Nanobody design against an actinomycete MIP18 family-like protein

The site on this MIP18 family-like domain-containing protein from Actinomycetes posed a problem of mixed chemistry. Its helices and loops presented mostly aliphatic and aromatic side chains, interspersed with an acidic group and exposed peptide backbone. A binder had to cover the nonpolar surface while leaving the polar groups with hydrogen-bonding partners or access to water. All structures and binding outcomes described here came from computational prediction, and none was measured.

Target sequence: MTEEDQNAGTPERAAADGAQAPPQTEQDIKDAADVEEYLRDVIDPELGINVVDLGLVYDIFIDRSDGVKTAVINMTLTSPACPLTDMLEDQASVAVVNNGAADEVEINWVWIPPWGPHMITEEGREQLRALGFAV

Starting nanobody (VHH) sequence: QVQLVESGGGLVQPGGSLRLSCAASRSLSDFPVVGWYRQAPGKERESVASHSPGVEPLYADSVKGRFTISRDNAKNTVYLQMNSLKPEDTAVYYCTTLDLRVLRLSWGQGTQVTVSS

Backbone model:
């Protein structure tokens, strides 16, 4: 992908099997960007690197059905049999709701496209190097 | 997962050399990121060296110029050549691999290196 993959709000790896966004307002786009930033507090426990920098978050949108502001997050796991889904859902809910980016969080675990190492951000690679891995 | 077995540790005088080996149970071409960590008594584990094909090796500042990591894929073995050893290098040394396809670490059981008069 080219320079377009660096723009805020442009999904690099949109999920093919995830929830589809309803039309998004300008405020919804801003709120989704805030959600992404707060997800940097959600940590893969083995590496200690946040899920955004590991490239695990495929897309984020706001759903205002029923008058409740829900952050809908299509994300994946580094291992298909990961037992950590409940912990990651809890961390994401705390990070997003407590910072006021949404009233609720909905995580959809998605597998298409399959995650690969190219999805790790440069910030994630810098953190891997800081852990001592030549990447 | 891959199993890793370290060998080559021992007792050596300051200024001496040792070569550590790490045998992998599967092809190292499947695990391009390899490395060595060490843990001294009462301290946290620390990174020592890491190697990946096509990437400049990483070394801890405390070992740069003295230690060299290498690999031999035909033998499924990772090496750590340790020269000019100091008492501060005394630790258990662990071989590691990071499988980037699933972001999982594998660790060996360790080999003791003791640098002492």
């Amino acid at each position: 992908m080219t320079e377009e993959d660096q723009n805020a709000g442009t999904p690099e790896r949109a999920a093919a099997d995830g929830a589809q966004a309803p039309p998004q307002t300008e405020q919804d786009i801003k709120d989704a960007a805030d959600v992404e930033e707060y997800l940097r507090d959600v940590i893969d426990p083995e590496l200690g690197i946040n899920v955004v920098d590991l490239g695990l978050v495929y897309d984020i949108f706001i759903d205002r059905s029923d008058g409740v502001k829900t952050a809908v997050i299509n994300m994946t796991l580094t291992s298909p049999a990961c037992p950590l889904t409940d912990m990651l859902e809890d961390q994401a809910s705390v990070a997003v709701v407590n910072n006021g980016a949404a009233d609720e969080v909905e995580i959809n675990w998605v597998w298409i496209p399959p995650w690969g190492p190219h999805m790790i951000t440069e910030e994630g690679r810098e953190q891997l190097r800081a852990l001592g891995f030549a990447v | 997962q891959v199993q890793l077995v370290e060998s080559g540790g021992g007792l050596v005088q300051p200024g001496g050399s040792l070569r550590l080996s790490c045998a992998a149970s599967r092809s190292l071409s499947d695990f391009p990121v390899v490395g060595w960590y060490r843990q001294a008594p009462g301290k946290e584990r620390e990174s020592v060296a890491s190697h990946s094909p096509g990437v400049e090796p990483l070394y801890a500042d405390s070992v740069k110029g003295r230690f060299t990591i290498s690999r031999d894929n035909a033998k499924n073995t990772v090496y750590l050549q340790m020269n000019s050893l100091k008492p501060e290098d005394t630790a258990v040394y662990y071989c590691t691999t990071l499988d980037l396809r699933v972001l999982r670490l594998s660790w060996g059981q360790g080999t003791q290196v003791t640098v002492s008069s």

Numbering is sequential along each chain and follows no antibody scheme. In the starting model, the nanobody surrounded target F133 with V33 of CDR1, framework Y37, S50 of CDR2, and L98 and L105 of CDR3. CDR2 lay along the target's C-terminal tail, while CDR3 also reached a patch around target E46, L47 and W115.

The first variant, R104H in CDR3, left predicted binding essentially unchanged. The arginine had formed a salt bridge with target E46, and the histidine made a hydrogen bond to the same residue. This suggested that a polar partner could serve the carboxylate about as well as a full positive charge. The starting design remained the running best.

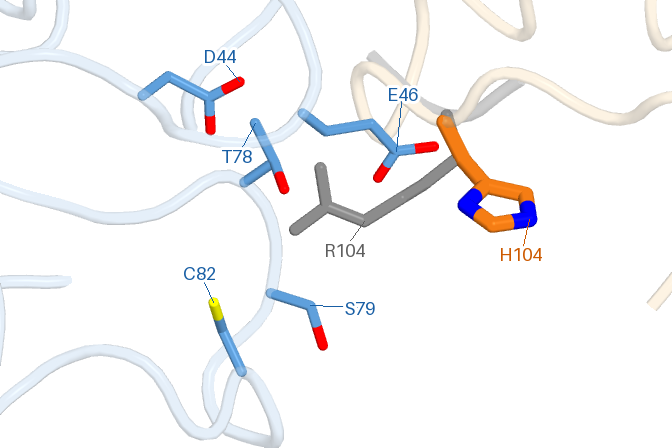
R104H is shown with target D44, E46, T78, S79 and C82, with the old side chain in gray, the new one in orange and target residues in blue. In every panel, a dashed line is a polar contact in that particular model; the text goes by what most predictions agree on, which may be fewer bonds.

V102R, also in CDR3, increased predicted affinity and became the running best. The valine had only grazed target T78 and W115, and the arginine only grazed T78. Elsewhere, binder V33 gained contact with target V135. A charged side chain may suit a position with so little burial, but the local contacts did not explain the gain.

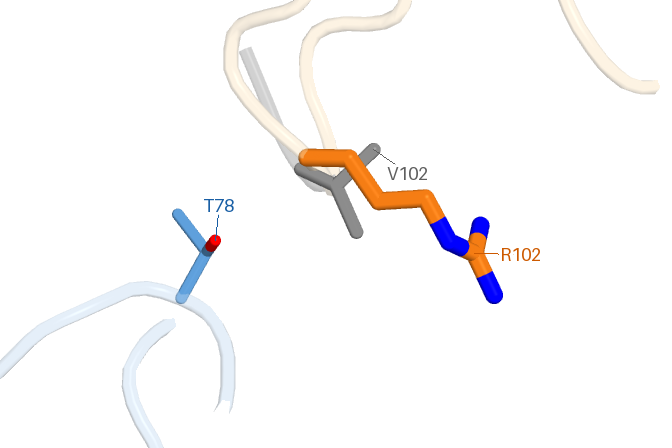
V102R is shown beside target T78.

Adding P32D in CDR1 gave a predicted gain and was carried forward with V102R. Neither proline nor aspartate made a persistent target contact, but the interface shifted. Binder F31 now met target P117, binder L100 reached target V135, and binder S50 recovered a hydrogen bond to the backbone of target G132. Binder V33, L58 and L105 lost contact with target V135, F133 and L47, respectively. Removing the constraint of the proline ring may have let CDR1 settle differently.

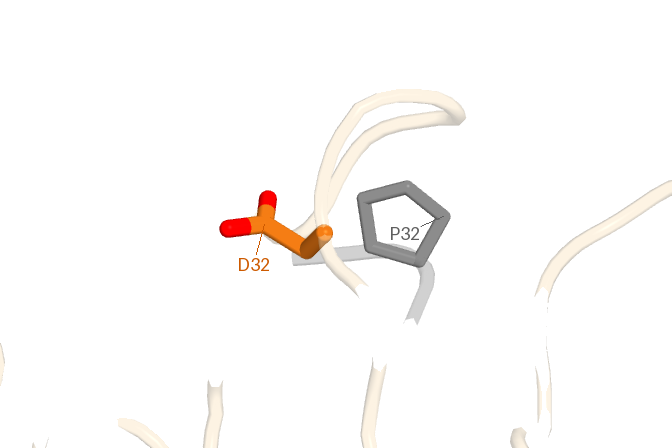
P32D is shown with no target residue near enough to draw.

S50R in CDR2 caused a large predicted loss. The serine had rested against target F133 and hydrogen-bonded to the backbone of G132 and A134. With arginine, the nanobody could not be placed reliably on the target. A space that fitted a small hydroxyl-bearing residue so close to the target backbone probably could not accommodate a long, charged one.

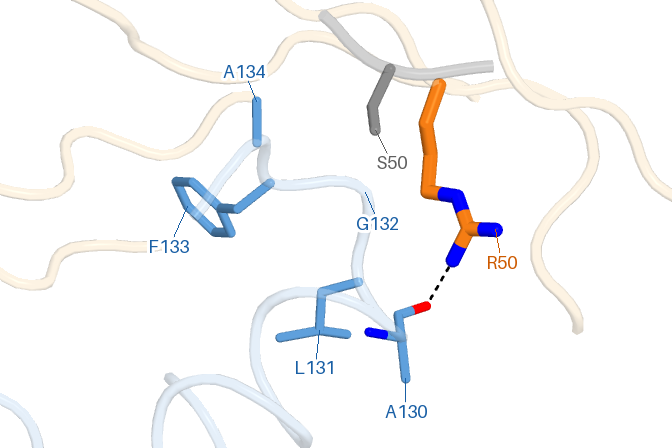
S50R is shown with target A130, L131, G132, F133 and A134.

L58E, further along CDR2, was strongly disfavored by the calculation. The leucine had lain against target R129, G132 and A134, and the glutamate variant yielded no dependable model of the complex. Although a glutamate might seem a natural partner for R129, the result suggested that nonpolar cover for this stretch was worth more than a possible ion pair.

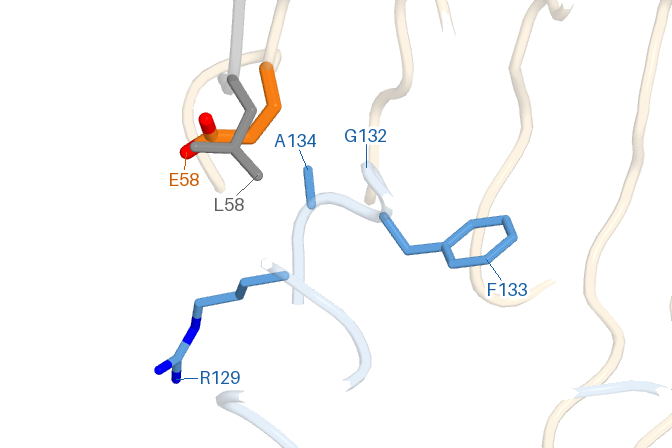
L58E is shown with target R129, G132, F133 and A134.

With S29T in CDR1, predicted affinity decreased. Neither side chain engaged the target consistently, yet binder F31, L100 and L105 lost their packing against target P117, V135 and E46, respectively. The effect appeared indirect, perhaps because the branched threonine altered the shape of the loop leading to F31.

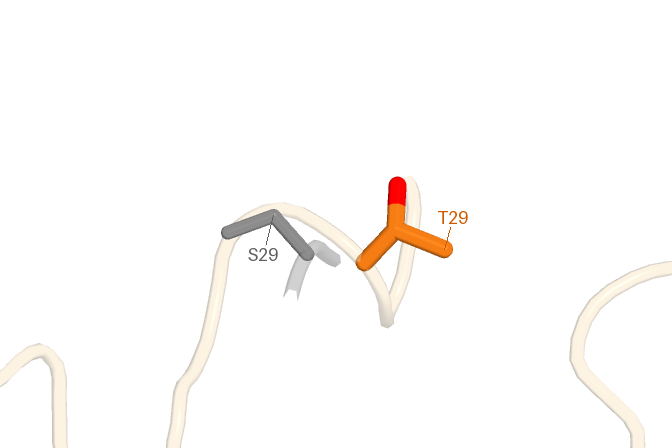
S29T is shown without target residues, as none lies close by.

V33W in CDR1 was expected to reduce affinity sharply. The valine had packed against the ring of target F133, whereas tryptophan left the binding arrangement unresolved. Several binder side chains already converged on that phenylalanine, so the much larger indole probably had no room.

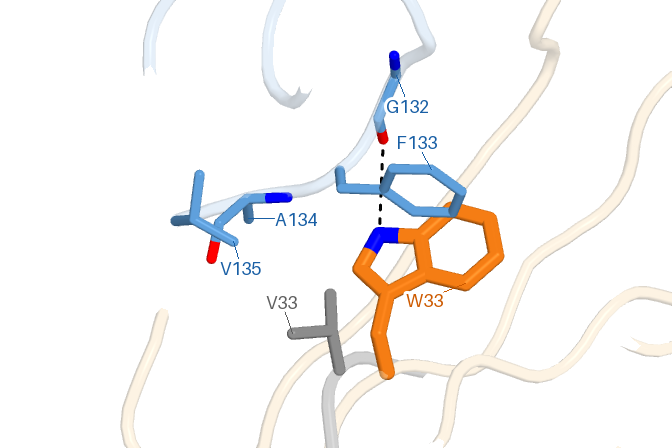
V33W is shown with target G132, F133, A134 and V135.

Predicted binding was reduced by S52D in CDR2. The serine had hydrogen-bonded to the backbone of target A134 in the starting design, but in the running best it only brushed that residue, as did the aspartate. Binder L100 lost target V135, and binder R101 lost target P117. A negative charge may be unwelcome near the target's C-terminus, though the slight local contact left the cause uncertain.

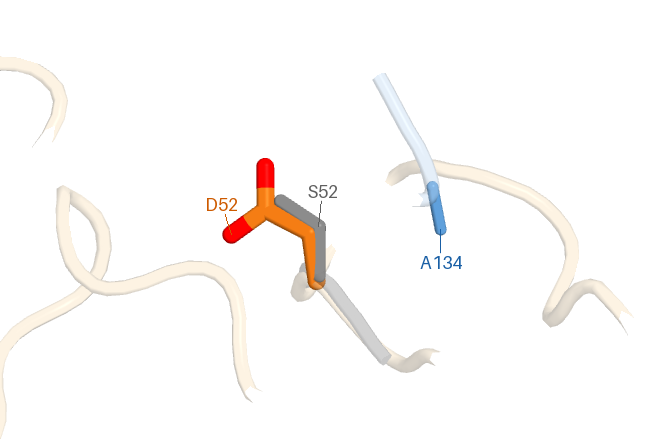
S52D is shown beside target A134.

V33P in CDR1 produced a predicted loss. The proline kept the valine's contact with target F133 and added one with V135, while binder L100 lost its own contact with V135. Touching F133 was therefore not sufficient. Proline restricts the backbone and lacks an amide hydrogen, either of which could have disturbed the fit.

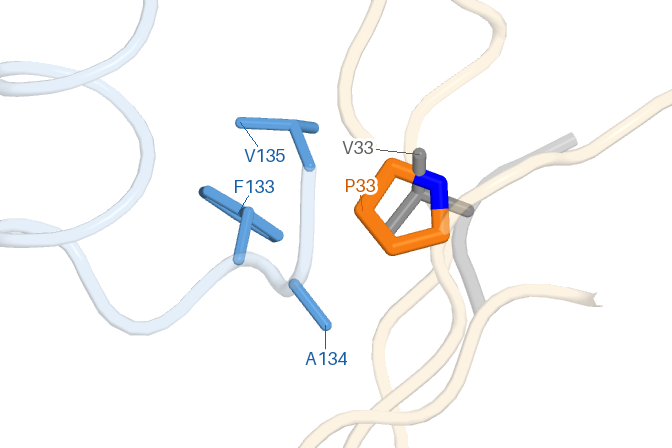
V33P is shown with target F133, A134 and V135.

L103I in CDR3 greatly decreased predicted affinity. The leucine had nestled among target L47, L54, T78 and W115. Of these the isoleucine kept only L47, and it also met the acidic D44. Binder F31 and L100 lost target P117 and V135, respectively. Because the two side chains are isomers, shape was the likely cause: branching next to the backbone seemed to prevent the side chain from seating in the pocket.

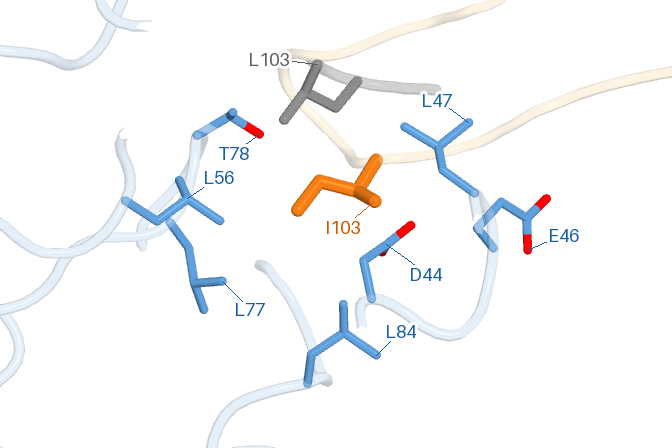
L103I is shown with target D44, E46, L47, L56, L77, T78 and L84.

L103V, at the same position, brought a large predicted loss as well. No trustworthy complex emerged, so there were no new contacts to compare with the leucine's. Valine shares isoleucine's branching and is shorter, which fitted the inference that this pocket needed the reach and shape of leucine as well as its hydrophobicity.

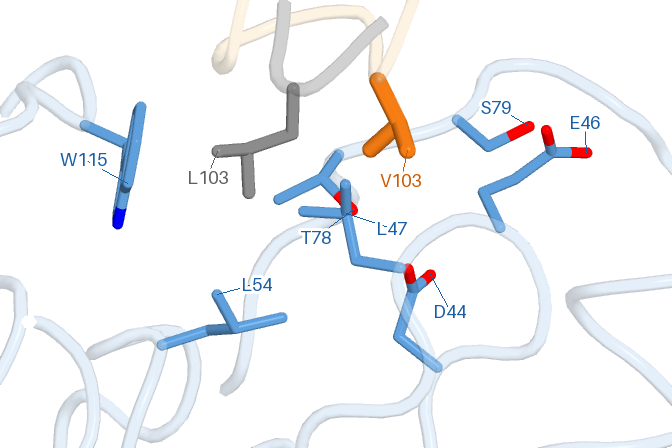
L103V is shown with target D44, E46, L47, L54, T78, S79 and W115.

For V55D in CDR2, predicted binding was much reduced. The valine had covered target A134 and V135, but the aspartate held no lasting contact. Binder F31, L58 and L100 lost target P117, R129 and V135, respectively, and a new contact between binder L103 and target L56 did not compensate. A carboxylate is costly to strip of water and was probably a poor match for these nonpolar tail residues.

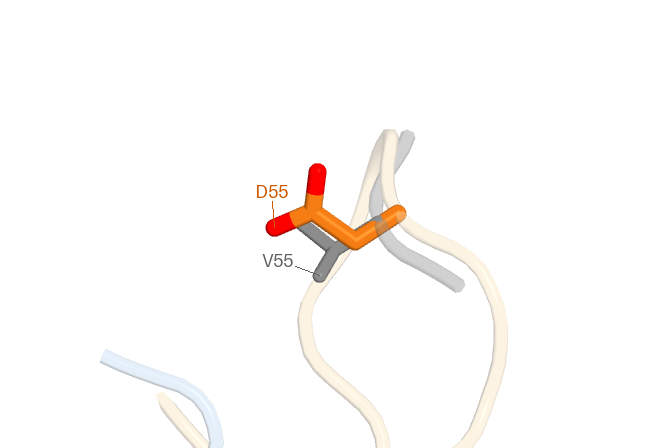
V55D is shown with the old binder laid onto the new pose and no target residue close enough to draw.

R102T in CDR3 made no appreciable difference to predicted affinity, and the running best kept its arginine. In that design R102 hydrogen-bonded to target T78 through its own backbone, and threonine did the same. A main-chain interaction would explain why two such different polar side chains were interchangeable. It also suggested that the earlier predicted gain over valine did not depend on positive charge.

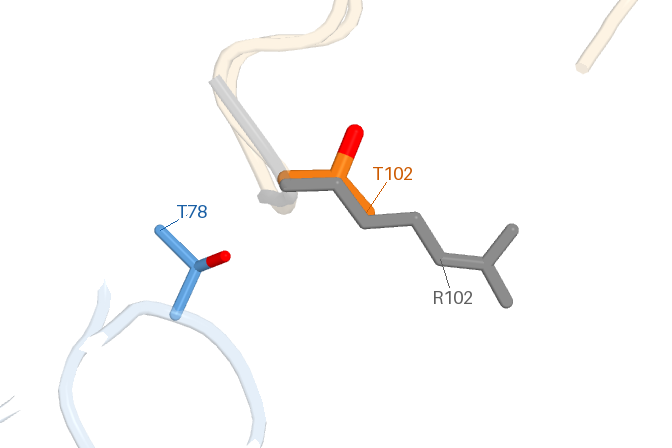
R102T is shown beside target T78.

V55A in CDR2 was heavily disfavored by the calculation. Where valine had packed against target A134 and V135, alanine scarcely reached A134. Binder F31 and L100 again lost target P117 and V135, and the backbone of binder L105 lost its hydrogen bond to target E46. Together with V55D, this pointed to a need for nonpolar bulk at position 55, since trimming the side chain was damaging even without adding charge.

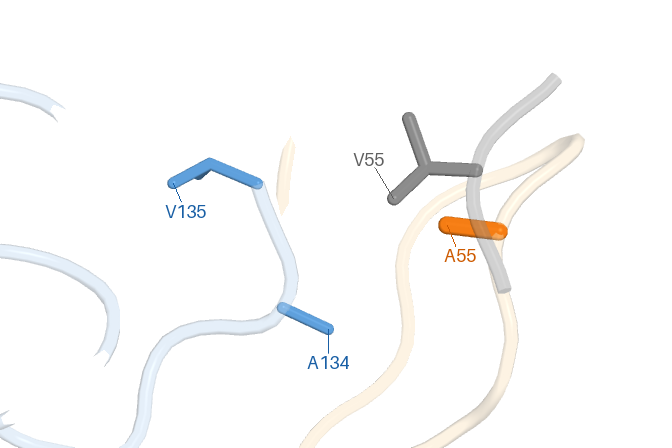
V55A is shown with target A134 and V135.

S50T in CDR2 led to a steep decrease in predicted affinity. The threonine kept the hydrogen bond to the backbone of target G132 and packed against that glycine, but lost the serine's bond to A134 and its contact with F133. Binder V55 came away from target A134 and V135, and binder F31 from target P117, while binder L103 gained target L56. As with arginine, crowding was a plausible cause, with even an added methyl group apparently enough to shift the tail.

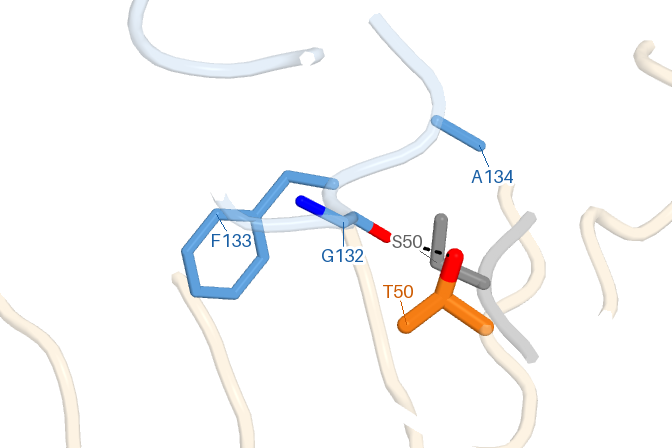
S50T is shown with target G132, F133 and A134.

The best design overall carried P32D and V102R. Its predicted binding was greatly improved over the start, and its interface was modelled with confidence.

Final nanobody sequence: QVQLVESGGGLVQPGGSLRLSCAASRSLSDFDVVGWYRQAPGKERESVASHSPGVEPLYADSVKGRFTISRDNAKNTVYLQMNSLKPEDTAVYYCTTLDLRRLRLSWGQGTQVTVSS

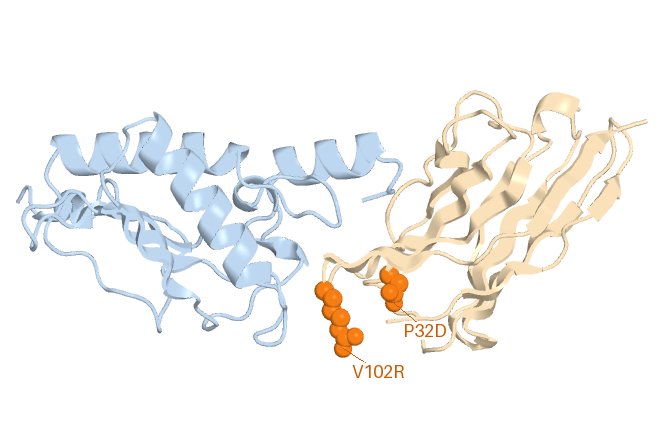
The final complex is shown with the target in pale blue, the binder in pale orange and the side chains that differ from the start as orange spheres.

Taken together, the predictions favored a binder that held both the target's C-terminal tail and the pocket formed by its L47, L54, T78 and W115. Along the tail, they favored serine at binder position 50 for hydrogen bonds to the target backbone, a compact valine at 33 against target F133, and the nonpolar bulk of V55 and L58. In the pocket, they favored leucine at binder position 103. Binder F31, Y37, L98, L100, R101 and L105 also contacted the target in the final model, but their preferences were not tested.

The predicted gains came at the margins of the interface, from aspartate in place of proline at binder position 32 and a polar residue at 102, where arginine and threonine fared alike. Position 104 accepted either arginine or histidine opposite target E46. The calculation disfavored extra bulk at binder positions 33 and 50, proline at 33, acidic residues at 52, 55 and 58, and a smaller side chain at 55. It also disfavored seemingly conservative substitutions that introduced branching next to the backbone at 29, 50 and 103.